# A nanobody against a Cyclobacteriaceae lipocalin-like protein

The target is a lipocalin-like domain-containing protein from Cyclobacteriaceae.

Target sequence: MELLEGQFPLGVWTDLRYEQEALVLNRSEELKKNTMGYVFKANGTLIVRDLAGWCGTPPIITDDYSGKWRLQGNILKIERQYWGGSFIQQWEILEAGSQQATIKLIESESRN

Starting nanobody, numbered sequentially along the chain: EVQLVESGGGLVQAGGSLRLSCVASGITLSSVAMAWYRQPPGNERDWVATIALLRTFYADSVKGRFTVSRDNAKNTLYLQMNSLEPEDTATYYCWDYDEKIWGQGTLVTVSS

Every structure and binding outcome described here comes from computational prediction, not from measurement.

## CDR2 and its neighbours on the binding face

The first mutant is V32M/L53I/R55S. Binder V32 starts against target L16, R17, Y18 and M36. Binder L53 touches target L23, M36 and L105, with a backbone hydrogen bond to Q89, and binder R55 meets target Y82 and F87. With these replacements in place, the target is predicted to be engaged worse than by the starting design, which remains the running best. The pose shifts, taking binder M32 over to target L51 and I60 and breaking hydrogen bonds from binder S30 and N72. No single replacement can be blamed.

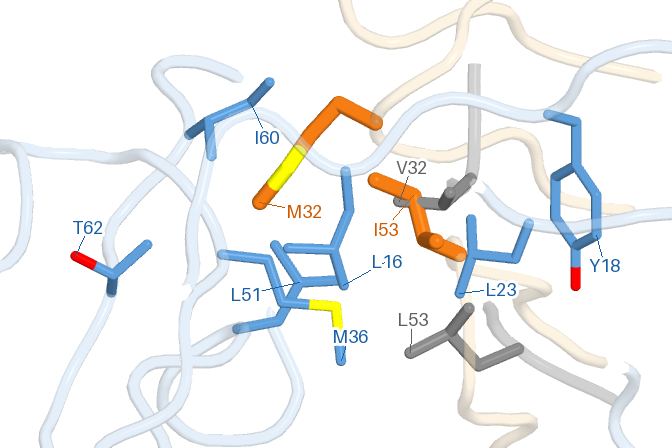
L53I and V32M near target L16, Y18, L23, M36, L51 and I60, with old side chains in gray, new ones in orange and target residues in blue. Only one of the repeated predictions is pictured each time, with dashes for its possible hydrogen bonds; the description keeps to bonds found in a majority of the models.

F57I replaces a binder ring that rests against target Y82 and W83. Taken alone, this variant is predicted to bind more tightly, and it becomes the running best. The isoleucine keeps the same partners, while binder R55 trades its hydrogen bond to target Y82 for a salt bridge with target D50, near the like-charged R80. A ring seems unnecessary here, and a smaller side chain may let its neighbour settle differently.

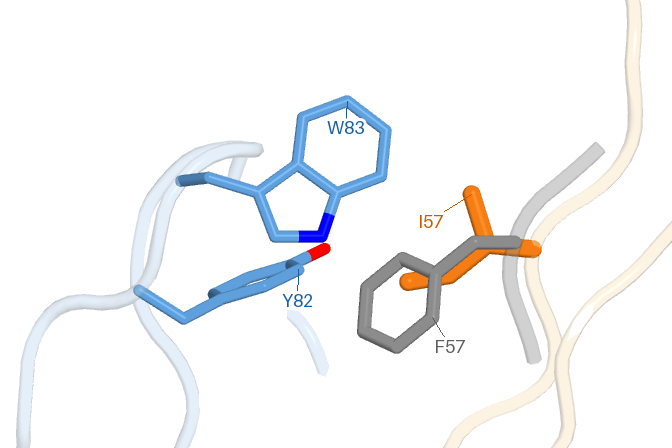
F57I beside target Y82 and W83.

R55I/I57K/Y97F removes that salt-bridging arginine, changes position 57 again, and takes the hydroxyl off binder Y97, which lies on target L51 and I60. Owing to these replacements, the modelled complex strengthens, and all three are carried forward. Binder F97 keeps the tyrosine's partners. Target W54 now meets binder A52, I55 and K57, and its backbone forms hydrogen bonds with binder W47 and T50. Enclosing this tryptophan probably explains the gain, though the credit belongs to the set.

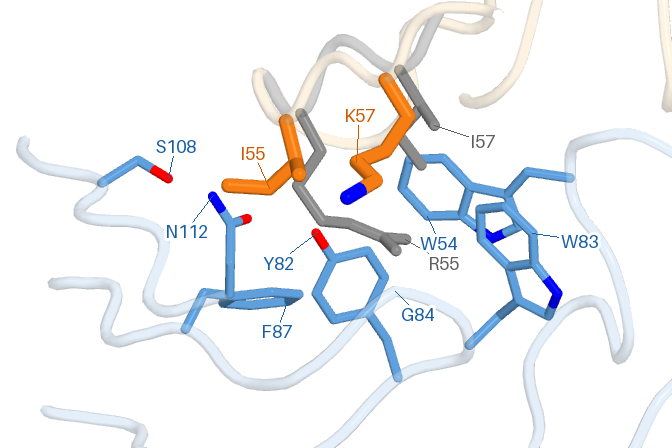
R55I and I57K among target W54, Y82, W83, G84 and F87.

## The target's W54 loop and nearby strands

S31K/T50R puts long, positive side chains in place of binder S31, which only grazes target Y18, and binder T50, which hydrogen-bonds to the backbone of target W54. Following these replacements, the binder is predicted to bind far more weakly, and they are dropped. The complex cannot be modelled reliably, so there are no new contacts to read. Arginine may be too large for the space beside target W54, but its effect is not isolated.

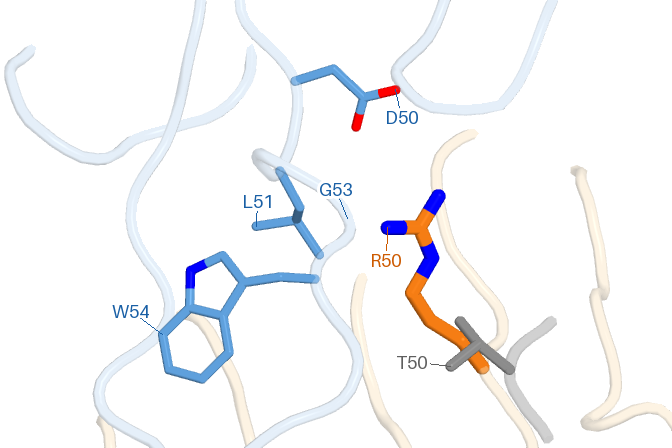
T50R near target D50, L51, G53 and W54.

L53I/F97H changes the binder leucine lying against target L23 and M36 and the phenylalanine covering target L51 and I60. With this pair in place, predicted engagement is far worse than for the running best. Binder I53 loses target L23, binder H97 loses target L51, and target W54 loses its hydrogen bond to binder T50 and its contact with binder I55. Earlier branching at 53 and a more polar ring at 97 may each fit these nonpolar patches poorly.

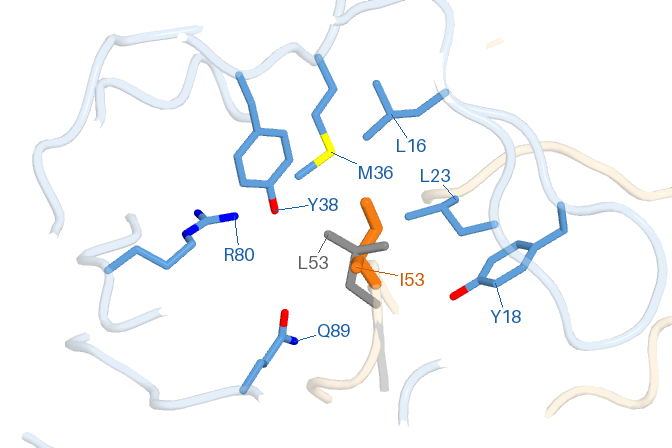
L53I among target L16, Y18, L23, M36, Y38 and Q89.

T50L removes the binder hydroxyl next to the backbone of target W54. On its own, this variant is expected to bind less tightly than the running best, so threonine stays. The leucine touches target W54 and W83, but the hydrogen bonds from binder positions 47 and 50 disappear, and binder Y37 switches from the backbone of target G56 to that of W54. Added nonpolar contact apparently does not repay the disturbed hydrogen bonding.

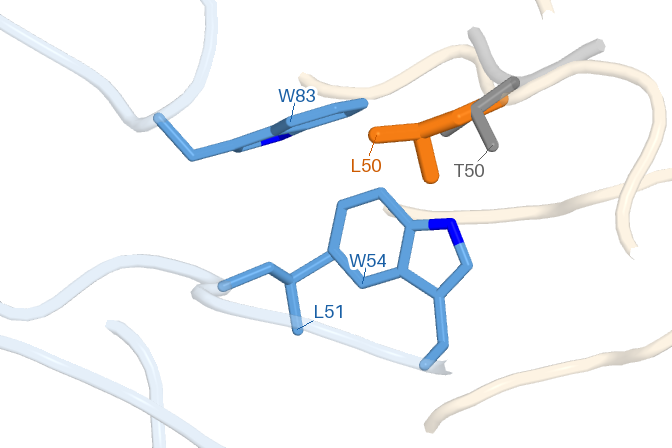
T50L beside target L51, W54 and W83.

A33T/L54R/D98E alters binder L54, which rests on target L105, along with binder A33 and D98, which just brush target L51 and L16 respectively. Owing to these replacements, the computed complex weakens greatly, and none is kept. No dependable pose emerges. Placing a charge against a target leucine is a plausible cost, but there are no contacts to confirm it.

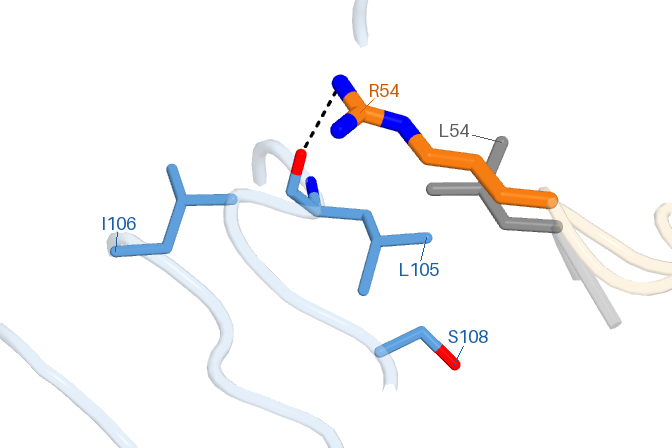
L54R near target L105, I106 and S108.

## CDR2 at the aromatic cluster

L54I/I55G/K57R changes the binder's contact with target L105 and both I55 and K57, which sit among target W54, Y82, W83 and F87. Following these replacements, predicted binding is far weaker, and the running best stands. Binder I54 moves to target Y82 and F87, binder G55 holds nothing steadily, and binder R57 hydrogen-bonds to target Y82. Hydrogen bonds from binder S30 and T50 are lost. Glycine may both empty the cluster and loosen the loop, although it is not tested alone.

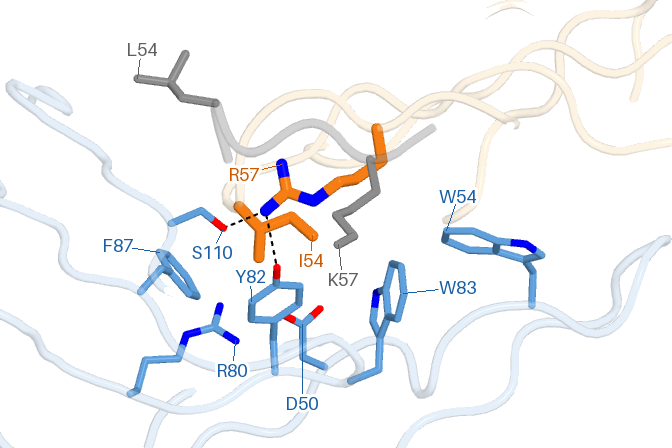
K57R and L54I with target D50, W54, R80, Y82, W83 and F87.

I55T puts a smaller, polar side chain where the binder's isoleucine touches target W54, Y82 and F87. With I55T in place, the target is predicted to be engaged far worse than by the running best. Threonine still reaches target W54 and Y82 but loses F87. The likely penalty is a hydroxyl among aromatic rings, with no good partner to replace the water it gives up.

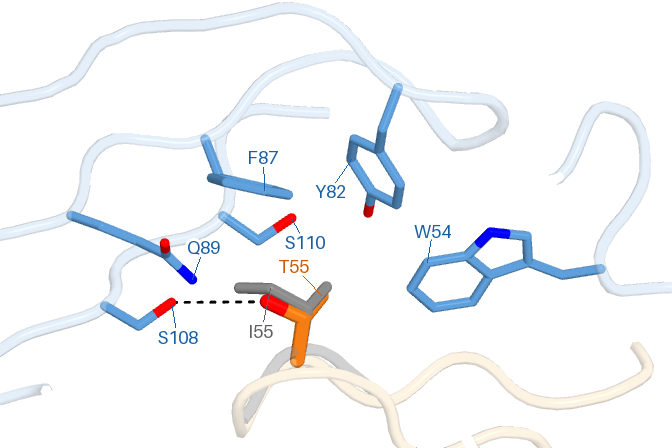
I55T near target W54, Y82, F87 and Q89.

I27M/A52V changes binder I27, which has no lasting contact with the target, and binder A52, which touches target W54. As a pair, these replacements are predicted to give tighter binding, and both join the running best. Binder M27 stays off the target, and binder V52 still touches target W54. Valine may fill the space beside the tryptophan more snugly, but the partners are unchanged and an indirect effect of methionine remains possible.

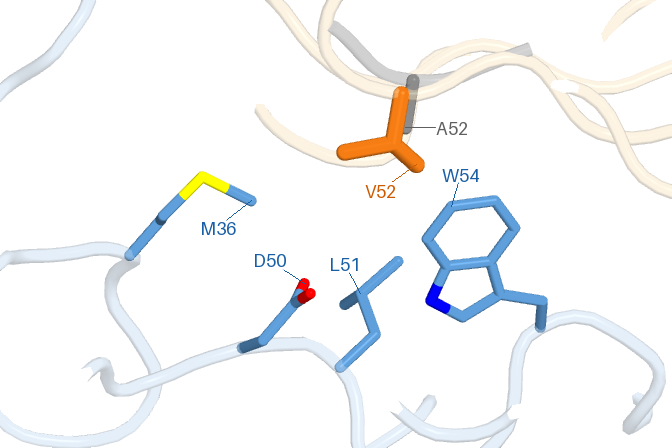
A52V beside target M36, D50, L51 and W54.

I55R restores the starting arginine where the binder's isoleucine meets target W54, Y82 and F87. Owing to I55R, the modelled complex weakens, so isoleucine stays. The arginine forms a salt bridge with target D50 but lies close to target R80. Binder positions 55 and 57 both lose target Y82, and binder L53 loses its backbone hydrogen bond to target Q89. The ion pair appears to be worth less than a compact nonpolar fit.

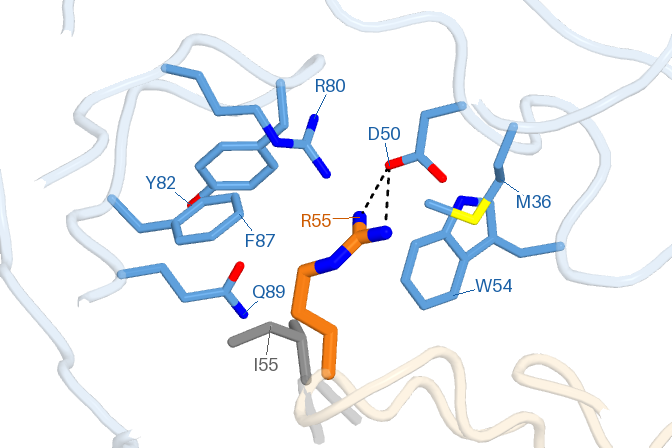
I55R among target D50, W54, R80, Y82, F87 and Q89.

## CDR1 and CDR3 alongside CDR2

L29E/T50D/F97H changes binder L29, in marginal contact with target Y18, binder T50, bonded to the backbone of target W54, and binder F97, on target L51 and I60. Following these replacements, the binder is expected to bind more weakly, and they are discarded. Binder E29 has no steady partner, and binder D50 touches target L51. Binder H97 adds target T62 and a hydrogen bond to the backbone of target N34. Binder positions 47 and 50 no longer hydrogen-bond to target W54, which may outweigh those gains.

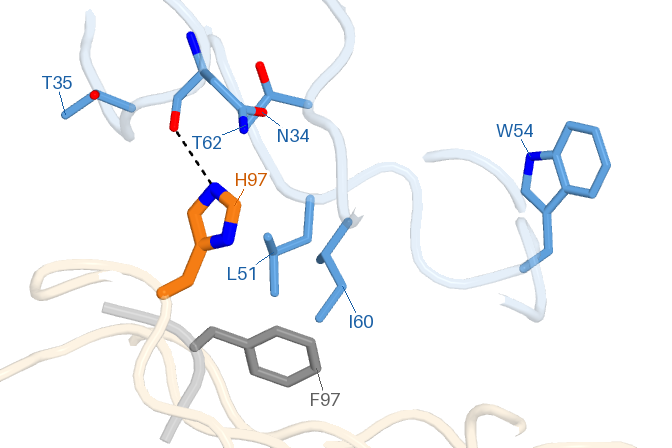
F97H near target N34, L51, W54, I60 and T62.

V32P/I55R puts proline where the binder's valine touches target L16, R17, Y18 and M36, and arginine in place of the isoleucine in the aromatic cluster. With both in place, the target is engaged worse in the prediction than by the running best. Binder P32 keeps only target L16 and M36. Binder R55 hydrogen-bonds to target S110 but misses Y82, and binder D98 gains a salt bridge with target R17. Since I55R is unfavorable alone, the proline's share is unclear.

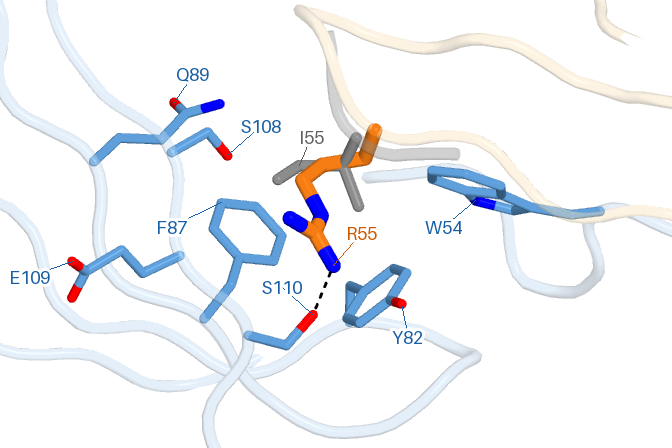
I55R with target W54, Y82, F87, S108 and S110.

S30Y/S31F/L54W introduces aromatic rings at binder S30, whose backbone pairs with that of target Y18, binder S31, which skims the same tyrosine, and binder L54, on target L105. Taken as a whole, this variant is predicted to bind far less tightly than the running best. Binder Y30 touches target R17 and E19 without the backbone pairing, and binder F31 adds little. The new tryptophan reaches target Y18, L23, W91, I103 and L105, yet hydrogen bonds to target Q20 and Q89 vanish. The added bulk probably pushes the binder out of register.

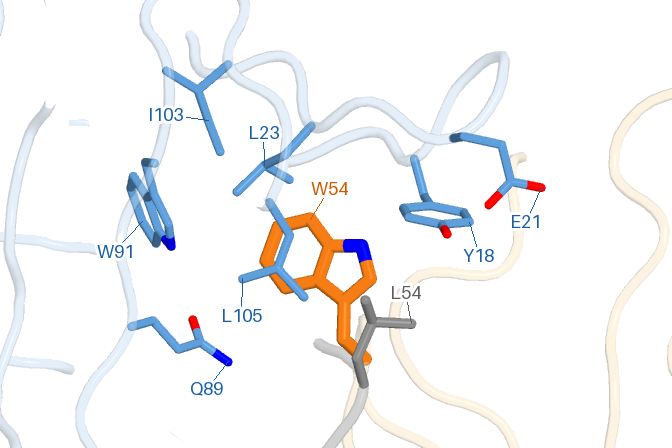
Binder replacement L54W among target Y18, L23, W91, I103 and L105.

V32Y/K57F/W95L changes binder V32 on the patch around target Y18, binder K57 against target W54, Y82, W83 and G84, and binder W95 on target P58. Owing to these replacements, the predicted complex weakens sharply, and none is retained. Binder Y32 exchanges target R17 and Y18 for L23, binder F57 lies on target Y82, W83 and F87, and binder L95 falls out of contact. Target W54 loses its hydrogen bonds to binder W47 and T50, so a looser hold on that loop is a likely contributor.

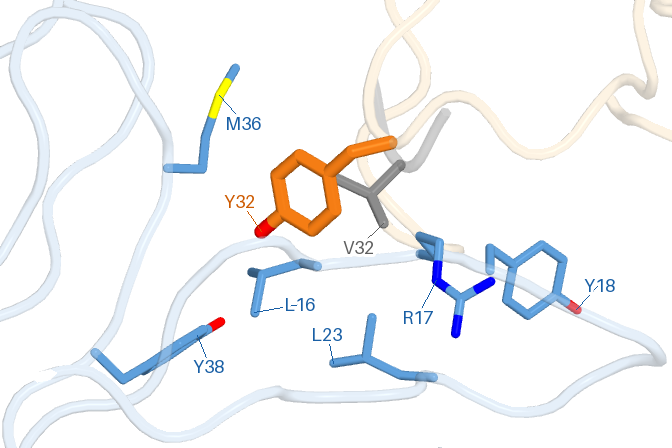
V32Y near target L16, R17, Y18, L23 and M36.

## The aliphatic side chains of CDR2

I55V trims one carbon from the binder side chain touching target W54, Y82 and F87. Following I55V, the binder is predicted to bind about as strongly as before, and the running best keeps isoleucine. Valine preserves the same partners. Because it is nearly the same shape as threonine, the contrast with I55T suggests that nonpolar character matters more here than exact length.

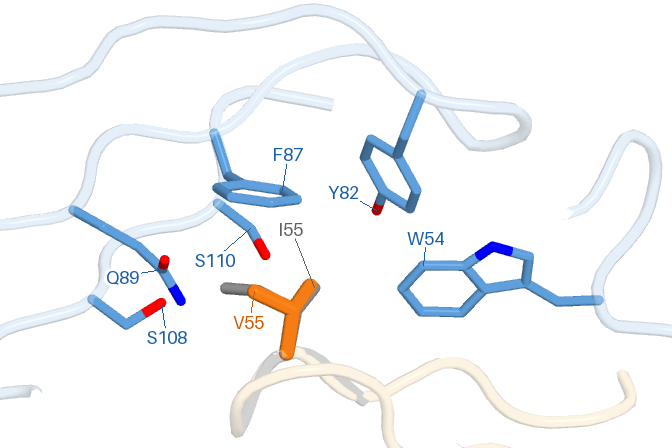
I55V beside target W54, Y82, F87 and Q89.

L53S/K57N shortens binder L53, on target L23, M36 and L105, and binder K57, which runs along target W54, Y82, W83 and G84. With these in place, computed engagement is far worse than for the running best. Binder S53 keeps only the backbone hydrogen bond to target Q89. Binder N57 hydrogen-bonds to target Y82 but leaves target W54, whose bonds to binder W47 and T50 also break. Short polar side chains probably offer too little hydrocarbon surface at one or both sites.

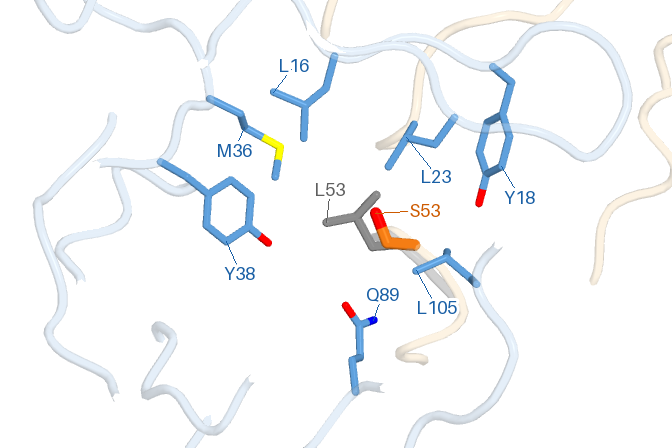
L53S among target Y18, L23, M36, Q89 and L105.

M27I/M34K/V52A undoes I27M/A52V and adds a lysine. Of the binder residues replaced, only V52 steadily touches the target, at W54. Taken together, these replacements are expected to give looser binding than the running best. Binder A52 still meets target W54, binder I27 and K34 stay off the target, and binder L29 gains target R17, Y18 and E19. The contacts do not explain the decline, though it is consistent with giving up the earlier gain.

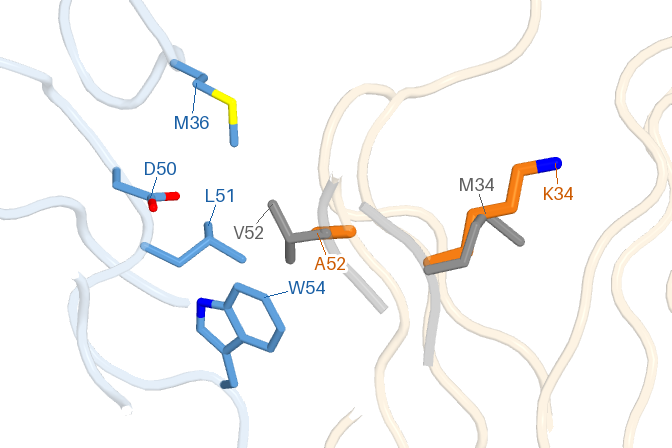
V52A and M34K with target M36, D50, L51 and W54.

S30G/I55R removes the side chain of binder S30, backbone-paired with target Y18, and replaces the isoleucine against target W54, Y82 and F87. Owing to this pair, the modelled complex weakens greatly, and the running best is unchanged. Glycine keeps the backbone pairing, while arginine again pairs with target D50 near R80. Binder positions 52 and 55 lose target W54, and 55 and 57 lose target Y82. Disruption of the aromatic cluster is the likely cost, perhaps compounded by a more flexible CDR1.

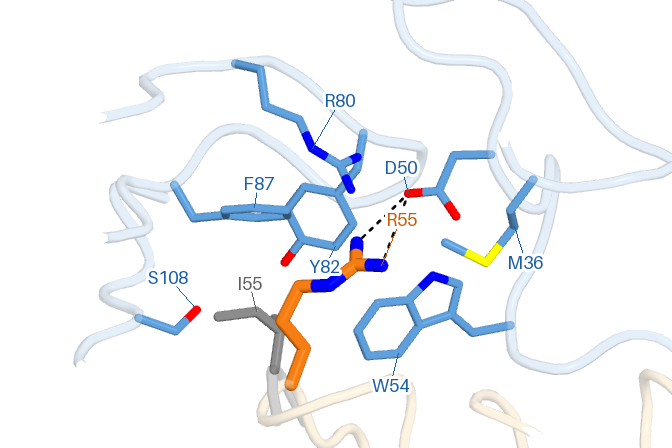
I55R near target D50, W54, R80, Y82 and F87.

## The whole interface

The best design overall carries I27M/A52V/R55I/F57K/Y97F. It is predicted to bind far better than the starting nanobody, and its interface is modelled with confidence.

Final sequence: EVQLVESGGGLVQAGGSLRLSCVASGMTLSSVAMAWYRQPPGNERDWVATIVLLITKYADSVKGRFTVSRDNAKNTLYLQMNSLEPEDTATYYCWDFDEKIWGQGTLVTVSS

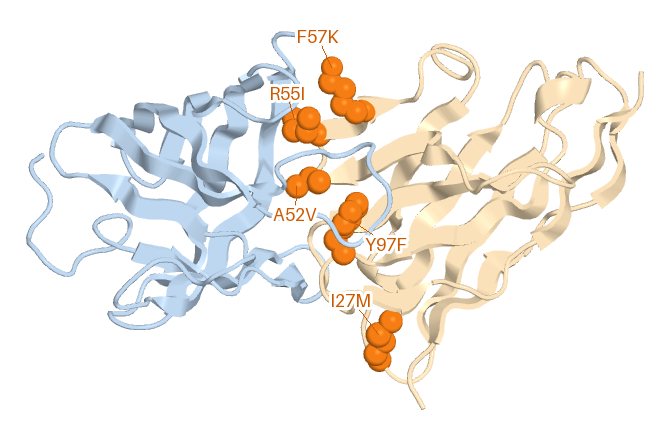
The final complex, with the target in pale blue, the binder in pale orange and the side chains that differ from the start as orange spheres.

The predictions favor a binder that surrounds target W54 and the neighbouring Y82, W83 and F87. The clearest preference is at binder position 55, where isoleucine and valine serve about equally, arginine does worse and threonine far worse. Binder V52 and K57 complete the enclosure, though each arrives with other replacements. Binder Y37, W47 and T50 hydrogen-bond to the backbone of the target's W54 loop, and position 50 appears to need a small, neutral hydrogen-bonding side chain.

On the target's strands, the favored design keeps nonpolar binder V32, L53 and L54 over the patch formed by target L16, Y18, L23, M36 and L105. Hydrogen bonds join binder S30, L53 and N72 to target Y18, Q89 and Q20 respectively. Aromatic side chains cover the rest of the site, with binder F97 on target L51 and I60, and binder Y37, W95 and W102 around target P58.

The predictions disfavor polar or charged side chains at binder position 55 and loss of the hydrogen bond at 50. Combined mutants also argue, less directly, against bulky rings at binder positions 30 to 32 and 54, short polar residues at 53 and 57, and histidine at 97. New salt bridges or extra contacts are a poor trade when they loosen the hold on target W54 and its aromatic neighbours.